Side-chain replacements in a minibinder against a Bacteroidota acylhydrolase

The target acylhydrolase: MKKIKSTLIAVFMSLGLSGFLSAQDWPNLKQFQNDNEKVGLPEEGEDRVVFMGNSITIGWLNARPEFFEGKPYINRGISGQTTPQMLVRFRQDVIALQPKVVVILAGTNDIAGNTGPSTIDMIADNIKSMAELAQANGIKVVLSSTLPAYDYPWRPGLEPAEKIVTLNEILKAYSEDNGHVYLDYFTAMADERKGLPKKYASDEVHPTVEGYKVMEPLVEEAIAEALAN

The starting minibinder, 84 residues long: QSLFDFDNVFTPEEQAMIQTPEFQEFLRYAFKYIFGQEPEDVDADEEPDPDLAVIFARALVGAYEYYQEGDYENVERVLEYLAR

Co-folded model of the target and the binder:
Amino acid sequence: MKKIKSTLIAVFMSLGLSGFLSAQDWPNLKQFQNDNEKVGLPEEGEDRVVFMGNSITIGWLNARPEFFEGKPYINRGISGQTTPQMLVRFRQDVIALQPKVVVILAGTNDIAGNTGPSTIDMIADNIKSMAELAQANGIKVVLSSTLPAYDYPWRPGLEPAEKIVTLNEILKAYSEDNGHVYLDYFTAMADERKGLPKKYASDEVHPTVEGYKVMEPLVEEAIAEALAN
Amino acid sequence: QSLFDFDNVFTPEEQAMIQTPEFQEFLRYAFKYIFGQEPEDVDADEEPDPDLAVIFARALVGAYEYYQEGDYENVERVLEYLAR
């Protein structure tokens, strides 16, 4: 409660002090540059996995550090990112780390319009492009369903639930046709509204600890499947 | 206090909008709506969460966009979300 309030106050102060900068790093290539250098190349026999995503992916590490601890799991989630931003950084933040498996979880920020309007086909095309880049570099792909969302608290009224269903149908078919593992969080977590119930996500978008605990056995099963391919 | 750099979150159009006096006036209104106080009268007493900050920054910009459209119902929905 106090951390949330302090964060919101800091956001107001930051937006009130904004200045124009001539250089922009829109895909946020800087975020993980130092971490990527520190991580280095995988050790012999390391089944390295990169988790590539947005706020839901980085929020996983923040809420559940013990899930990542002691495993060759590298988190490369950046809050608020859309699929075109993720695509631009994919070589730096995934391919360069030489993982055996990449877990991709994306799409909700695109549907929310974070970087402007996009169609479901455009979102799917960006995800397919990331999967194809991974495959071309010998990296096995776990394509995650976009999590259910009934509404977005930062962009209410967009009615994302059916758009997410449509996107997930495309991703599932694509995964099956191209030998990728499809990871179905949606079926395990959706309520009757095709949204996330509050027990899994207090704001109905970003998972709670309980929500992540549902996702964890599912992703580990998908990773094991991808490694066996 | 920590200050966030949101240059890699917002489009150039959004960055230009954030710098306008109209947006800055909206920020003061939104702050008072959420906290019931002027910005000068509040203290932050814990380290902010930079990942949550991105979500809140987008919410405030989104609320202002609803405000520009005259969609005051959605302005209030977003500000109530931030107030929780």

The site comprised the target's largely hydrophobic N-terminal helix, the loop following it, and several later segments, including residues 151 to 157. All structures and binding outcomes here were computed, not measured. Each design was made from the best one so far, the incumbent, and compared with it. Replaced residues always belong to the binder.

Design 1. Leucine 27 to tyrosine and alanine 53 to glutamate altered the second and third helices. Neither old residue had assignable contacts, because the starting binder could not be placed reliably on the target. The mutant's predicted binding was diminished. It too lacked a dependable pose, leaving no contacts to explain the loss.

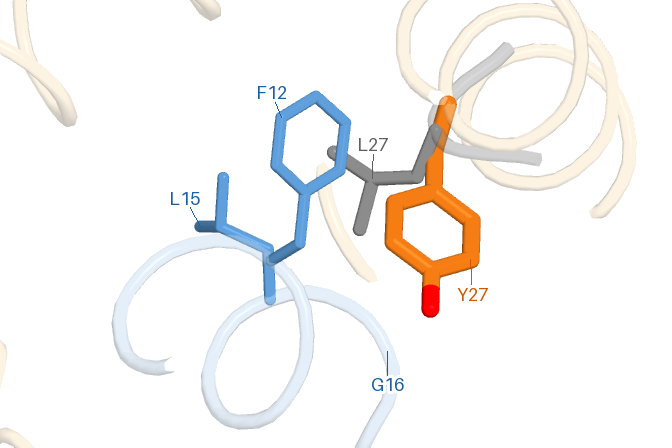
Leucine 27 to tyrosine near target Phe12, Leu15 and Gly16, with the old side chain gray, the new one orange and target residues blue. These views use one predicted model apiece and draw its polar contacts as dashes; a bond that most other predictions lack is treated as absent in the text.

Design 2. Phenylalanine 35 to glutamate changed a second-helix residue whose contacts were likewise unknown. In terms of predicted binding, this was an improvement, and it became the incumbent. The binder now took a defined pose, although Glu35 made no persistent contact with the target. The benefit may have been indirect, perhaps from removing a hydrophobic ring that encouraged competing arrangements.

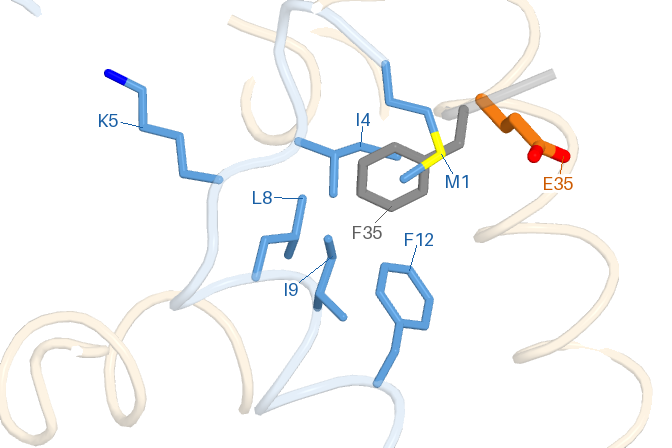
Phenylalanine 35 to glutamate, with target Ile4, Lys5, Leu8, Ile9 and Phe12.

Design 3. Phenylalanine 10 to proline and glutamate 46 to leucine replaced two loop residues that grazed target Leu15 and Ser6, respectively. After these replacements, the binder showed a large loss in predicted affinity, and its pose became uncertain. Such light contacts hardly explained this, and the pair could not apportion the blame.

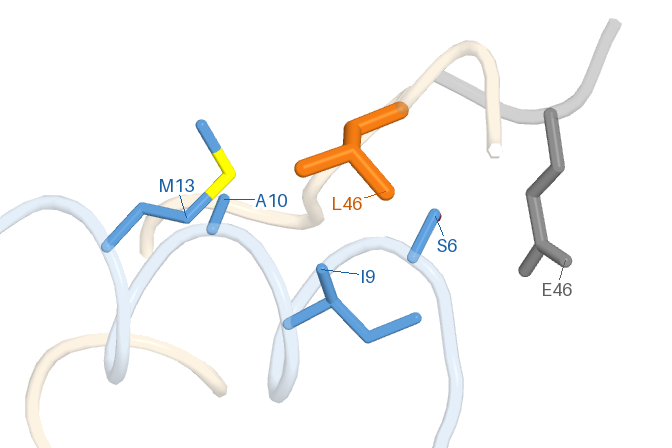
Glutamate 46 to leucine, overlaid on the earlier pose, with target Ser6, Ile9, Ala10 and Met13.

Design 4. Phenylalanine 10 to glutamine changed only the loop residue that brushed target Leu15. Engineered into the incumbent, it greatly loosened modelled binding and left no reliable pose. Since both proline and glutamine accompanied this result, the aromatic ring may have supported the binder's own shape, a role that target contacts would not reveal.

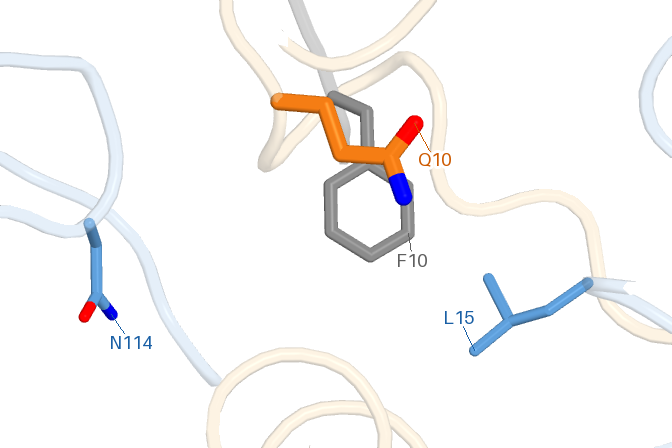
Phenylalanine 10 to glutamine, with target Leu15 and Asn114.

Design 5. Arginine 77 to glutamate reversed the charge of a fourth-helix residue resting on target Pro156. What happened to predicted binding was that it fell steeply, and the binder could no longer be placed with confidence. A carboxylate was plausibly unwelcome beside this target loop, which carries the acidic Asp151.

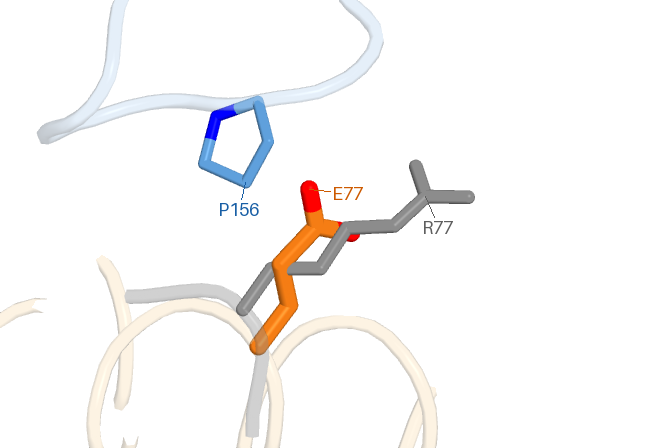
Arginine 77 to glutamate, with target Pro156.

Design 6. Leucine 3 to phenylalanine and aspartate 49 to glutamate enlarged two loop residues. Leu3 had packed against target Met13, and Asp49 had a backbone hydrogen bond to target Thr7. Versus the incumbent, this variant was predicted to be much the weaker binder. No dependable pose remained. Both replacements kept their chemical class, so size or shape may have mattered at either position.

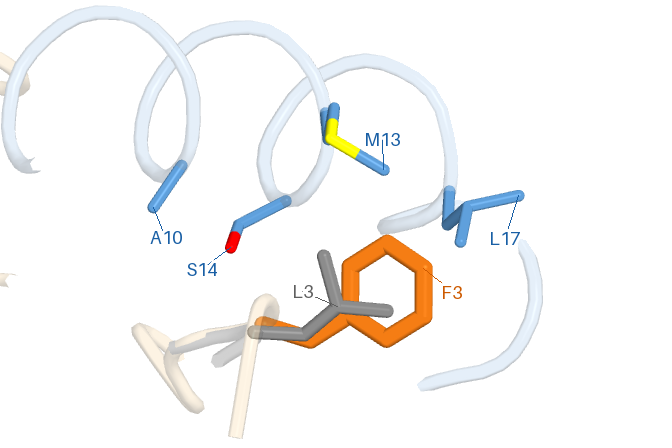
Leucine 3 to phenylalanine, with target Ala10, Met13, Ser14 and Leu17.

Design 7. Glutamine 24 to phenylalanine came with glutamate 65 to glutamine. Gln24, in the second helix, had hydrogen-bonded to the backbone of target Leu15 and packed on Gly16; Glu65, in the third, had formed a salt bridge with target Arg155. The mutant's computed binding was diminished. Phe24 still lay against Gly16 but could not supply the hydrogen bond, while neutral Gln65 only skimmed Arg155. Either lost polar interaction could have been responsible, and packing also shifted elsewhere.

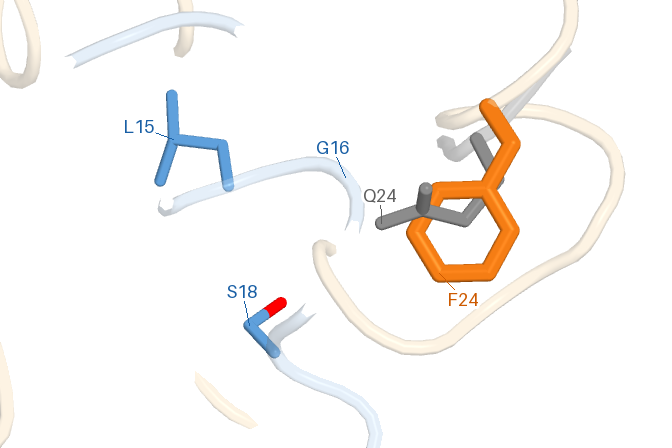
Glutamine 24 to phenylalanine, with target Leu15, Gly16 and Ser18.

Design 8. Phenylalanine 56 to valine shrank a third-helix residue that covered target Thr7, Leu8 and Val11. For predicted binding, this was a step backward from the incumbent. Val56 retained Leu8 and Val11 but no longer reached Thr7, and other contacts rearranged. A short, branched side chain probably covered this face of the target helix less well than a broad ring.

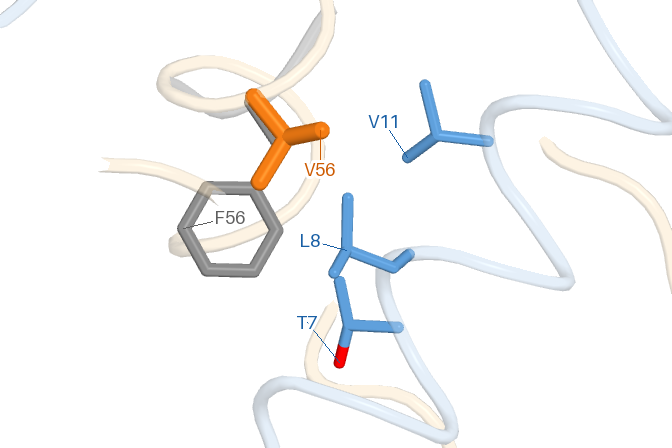
Phenylalanine 56 to valine, with target Thr7, Leu8 and Val11.

Design 9. Alanine 57 to methionine and asparagine 74 to glutamine lengthened residues in the third and fourth helices. Ala57 had lightly touched target Val11 and Leu15, and Asn74 had packed on target Pro156. Afterward, the binder showed a severe loss in predicted affinity and had no trustworthy pose. Crowding at position 57 was one possible cause, but neither replacement was tested alone.

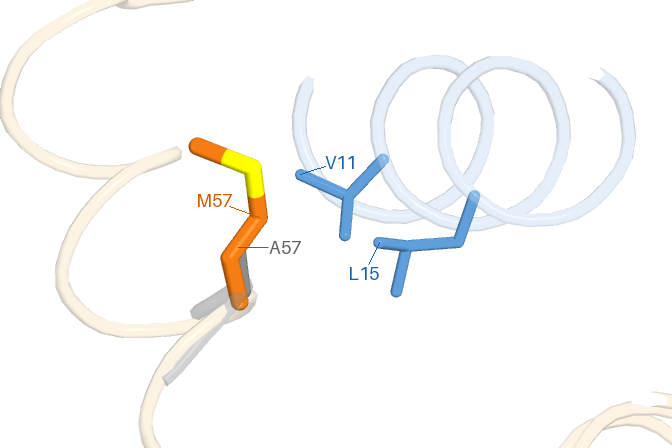
Alanine 57 to methionine, with target Val11 and Leu15.

Design 10. Aspartate 7 to serine was paired with glycine 62 to asparagine. Asp7, in a loop, had grazed target Phe20 and Ser22; Gly62, in the third helix, had scarcely met target Trp154 and Arg155. Engineered into the incumbent, the pair tightened predicted binding, and both were carried forward. Ser7 made a backbone hydrogen bond to target Gln24. Asn62 hydrogen-bonded to the backbone of target Trp154 and to Arg155, against which it also packed, while binder Tyr81 lost its packing on target Asp203. An amide can both donate and accept hydrogen bonds where glycine offers no side chain, though either replacement might have supplied the gain.

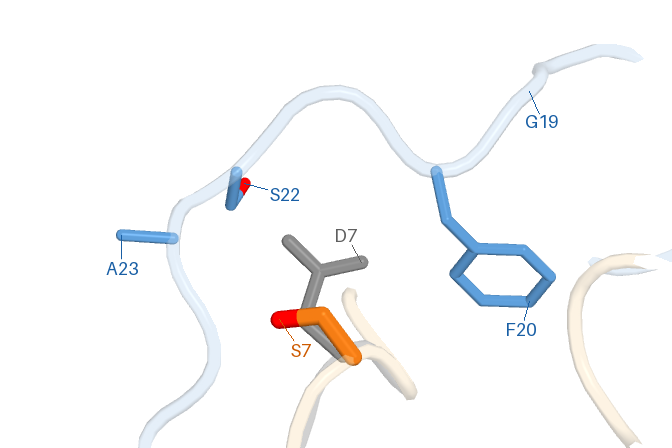
Aspartate 7 to serine, with target Gly19, Phe20, Ser22 and Ala23.

Design 11. Alanine 44 to leucine enlarged a loop residue in faint contact with target Lys3. Predicted binding essentially stayed put, so the incumbent was retained. Leu44 packed on target Ile9, a chemically sensible pairing, but a hydrophobic contact on a possibly mobile loop seemed to add little.

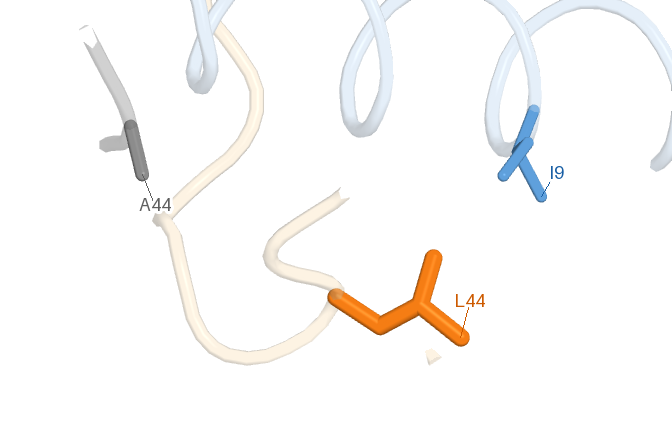
Alanine 44 to leucine, with the old binder overlaid on the new pose beside target Ile9.

Design 12. Arginine 77 to lysine changed a residue that, in this incumbent, both packed on target Pro156 and formed a salt bridge with Asp151. Versus the incumbent, the variant was predicted to be about as good a binder, and it was not adopted. Lys77 kept the packing but lost the bridge, while binder Tyr81 gained a hydrogen bond to target Asp203. Taken with the glutamate in design 5, this suggested that charge mattered more here than that particular bridge.

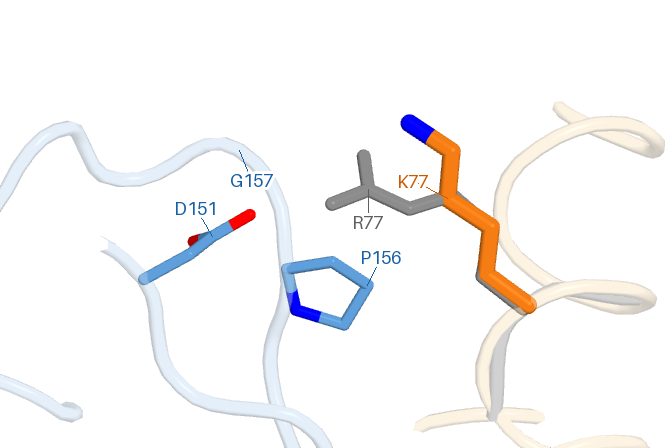
Arginine 77 to lysine, with target Asp151, Pro156 and Gly157.

Design 13. Asparagine 8 to histidine came with valine 78 to isoleucine. Asn8, in a loop, had packed on target Asp25 and Asn28 and hydrogen-bonded to the latter; Val78, in the fourth helix, had rested on target Pro156. The mutant's predicted binding was enhanced, and it became the incumbent. His8 kept only the packing on Asn28, whereas Ile78 reached target Trp154 as well as Pro156. An extra carbon against the indole ring was an attractive explanation, although its effect was not isolated.

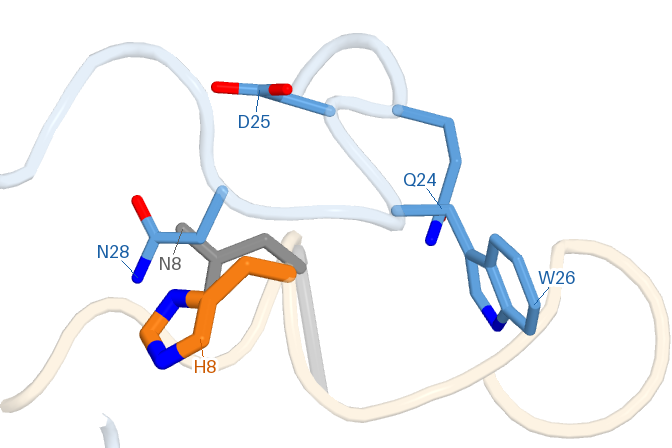
Asparagine 8 to histidine, with target Gln24, Asp25, Trp26 and Asn28.

Design 14. Alanine 30 to valine and alanine 53 to valine added bulk to the second and third helices. Ala30 had packed on target Phe12, and Ala53 had just brushed target Thr7 and Val11. In terms of modelled binding, this was a step backward. Val30 stayed on Phe12 and Val53 packed on Thr7 and Val11, but binder Phe6 and Phe56 both lost contact with Val11. The added bulk may have displaced more useful aromatic packing.

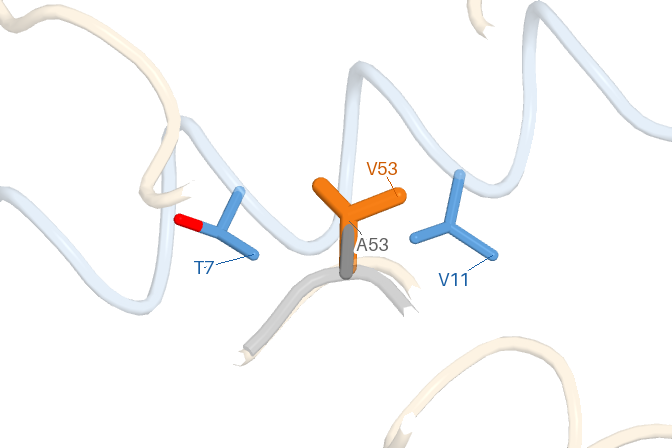
Alanine 53 to valine, with target Thr7 and Val11.

Design 15. Alanine 30 to glutamate and alanine 57 to lysine introduced charges where the old methyl groups had lain against target Phe12 and skimmed Val11 and Leu15, respectively. After the change, predicted affinity was far below the incumbent's. Glu30 packed on Phe12 and Lys57 on Val11. Binder Phe4 shifted from target Ala10 and Ser14 to Phe20, and binder Phe6 lost Val11. Burying charge is costly, but the earlier valine and methionine variants hinted that size also mattered, though all were paired replacements.

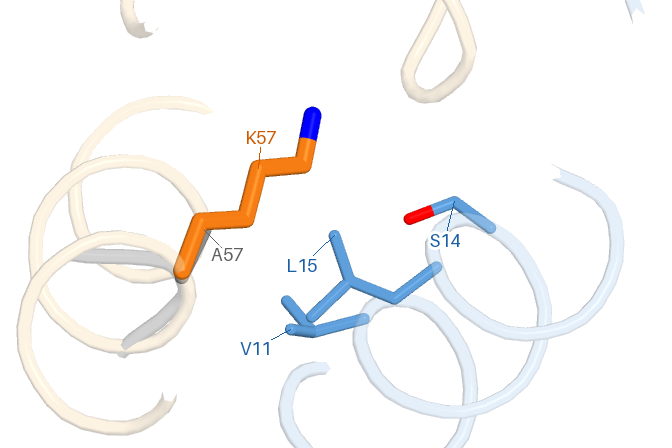
Alanine 57 to lysine, with target Val11, Ser14 and Leu15.

Design 16. Alanine 44 to glutamate and aspartate 49 to histidine altered the same loop. Ala44 now had no lasting target contact, and Asp49 had its backbone hydrogen bond to target Thr7. Engineered into the incumbent, the pair sharply loosened predicted binding. Glu44 found no steady partner and His49 kept the bond, so the contacts did not explain the drop. Design 6 had also replaced Asp49, hinting, without proof, that it helped shape the loop.

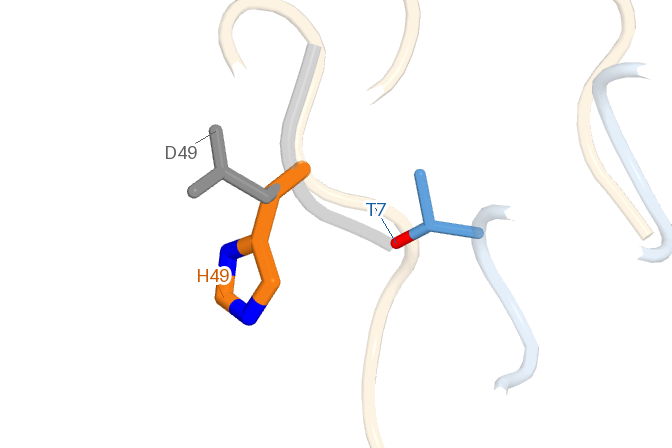
Aspartate 49 to histidine, with target Thr7.

Design 17. Phenylalanine 4 to lysine and tyrosine 81 to glutamate exchanged two aromatic rings for charges. Phe4, in a loop, had packed on target Ala10 and made a backbone hydrogen bond to Ser14; Tyr81, in the fourth helix, had packed on target Pro153. Predicted binding went down steeply, and the pose became unreliable. Losing nonpolar packing at either patch could have accounted for this.

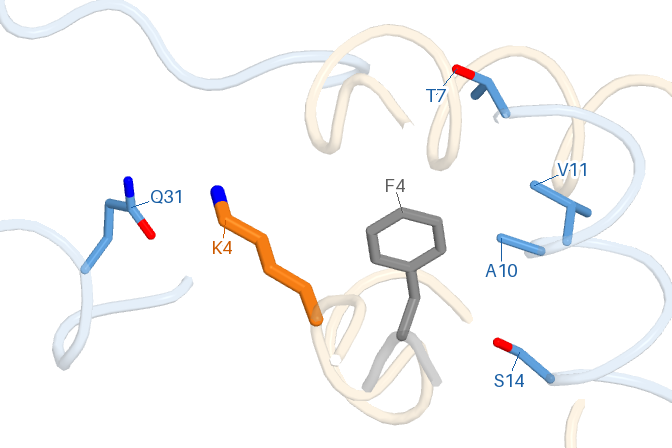
Phenylalanine 4 to lysine, overlaid on the earlier pose, with target Thr7, Ala10, Val11, Ser14 and Gln31.

The best overall was design 13: QSLFDFSHVFTPEEQAMIQTPEFQEFLRYAFKYIEGQEPEDVDADEEPDPDLAVIFARALVNAYEYYQEGDYENVERILEYLAR

It carried phenylalanine 35 to glutamate, aspartate 7 to serine, glycine 62 to asparagine, asparagine 8 to histidine and valine 78 to isoleucine. Its interface was modelled with confidence, and its predicted binding far exceeded that of the start.

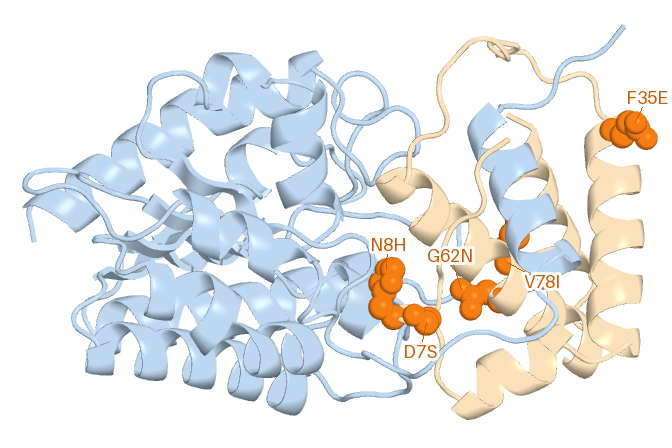
The whole final complex, with the target pale blue, the binder pale orange and the side chains that differ from the start as orange spheres.

The predictions favored a binder that gripped two patches. Along the target's N-terminal helix, from Ile4 to Leu15, they favored hydrophobic cover from binder Phe4, Phe6, Leu27, Phe31, Ile34, Phe56 and Leu60, with the most direct evidence for a large side chain at 56. Small alanines at binder positions 30, 53 and 57 appeared to suit this surface, and Gln24 supplied a hydrogen bond to the target backbone.

At the target's 151 to 157 loop, the predictions favored mixed chemistry: binder Asn62 for hydrogen bonds, acidic Glu65 opposite target Arg155, a positive residue at 77 near target Asp151, and Ile78 and Tyr81 against the target's tryptophan and prolines. Much of this rested on paired replacements or final contacts alone.

The predictions argued against a negative charge at binder position 77 and, less directly, against bulk or charge facing the target's hydrophobic helix. They also favored keeping binder Phe10, Glu35 and possibly Asp49, whose importance their target contacts did not reveal.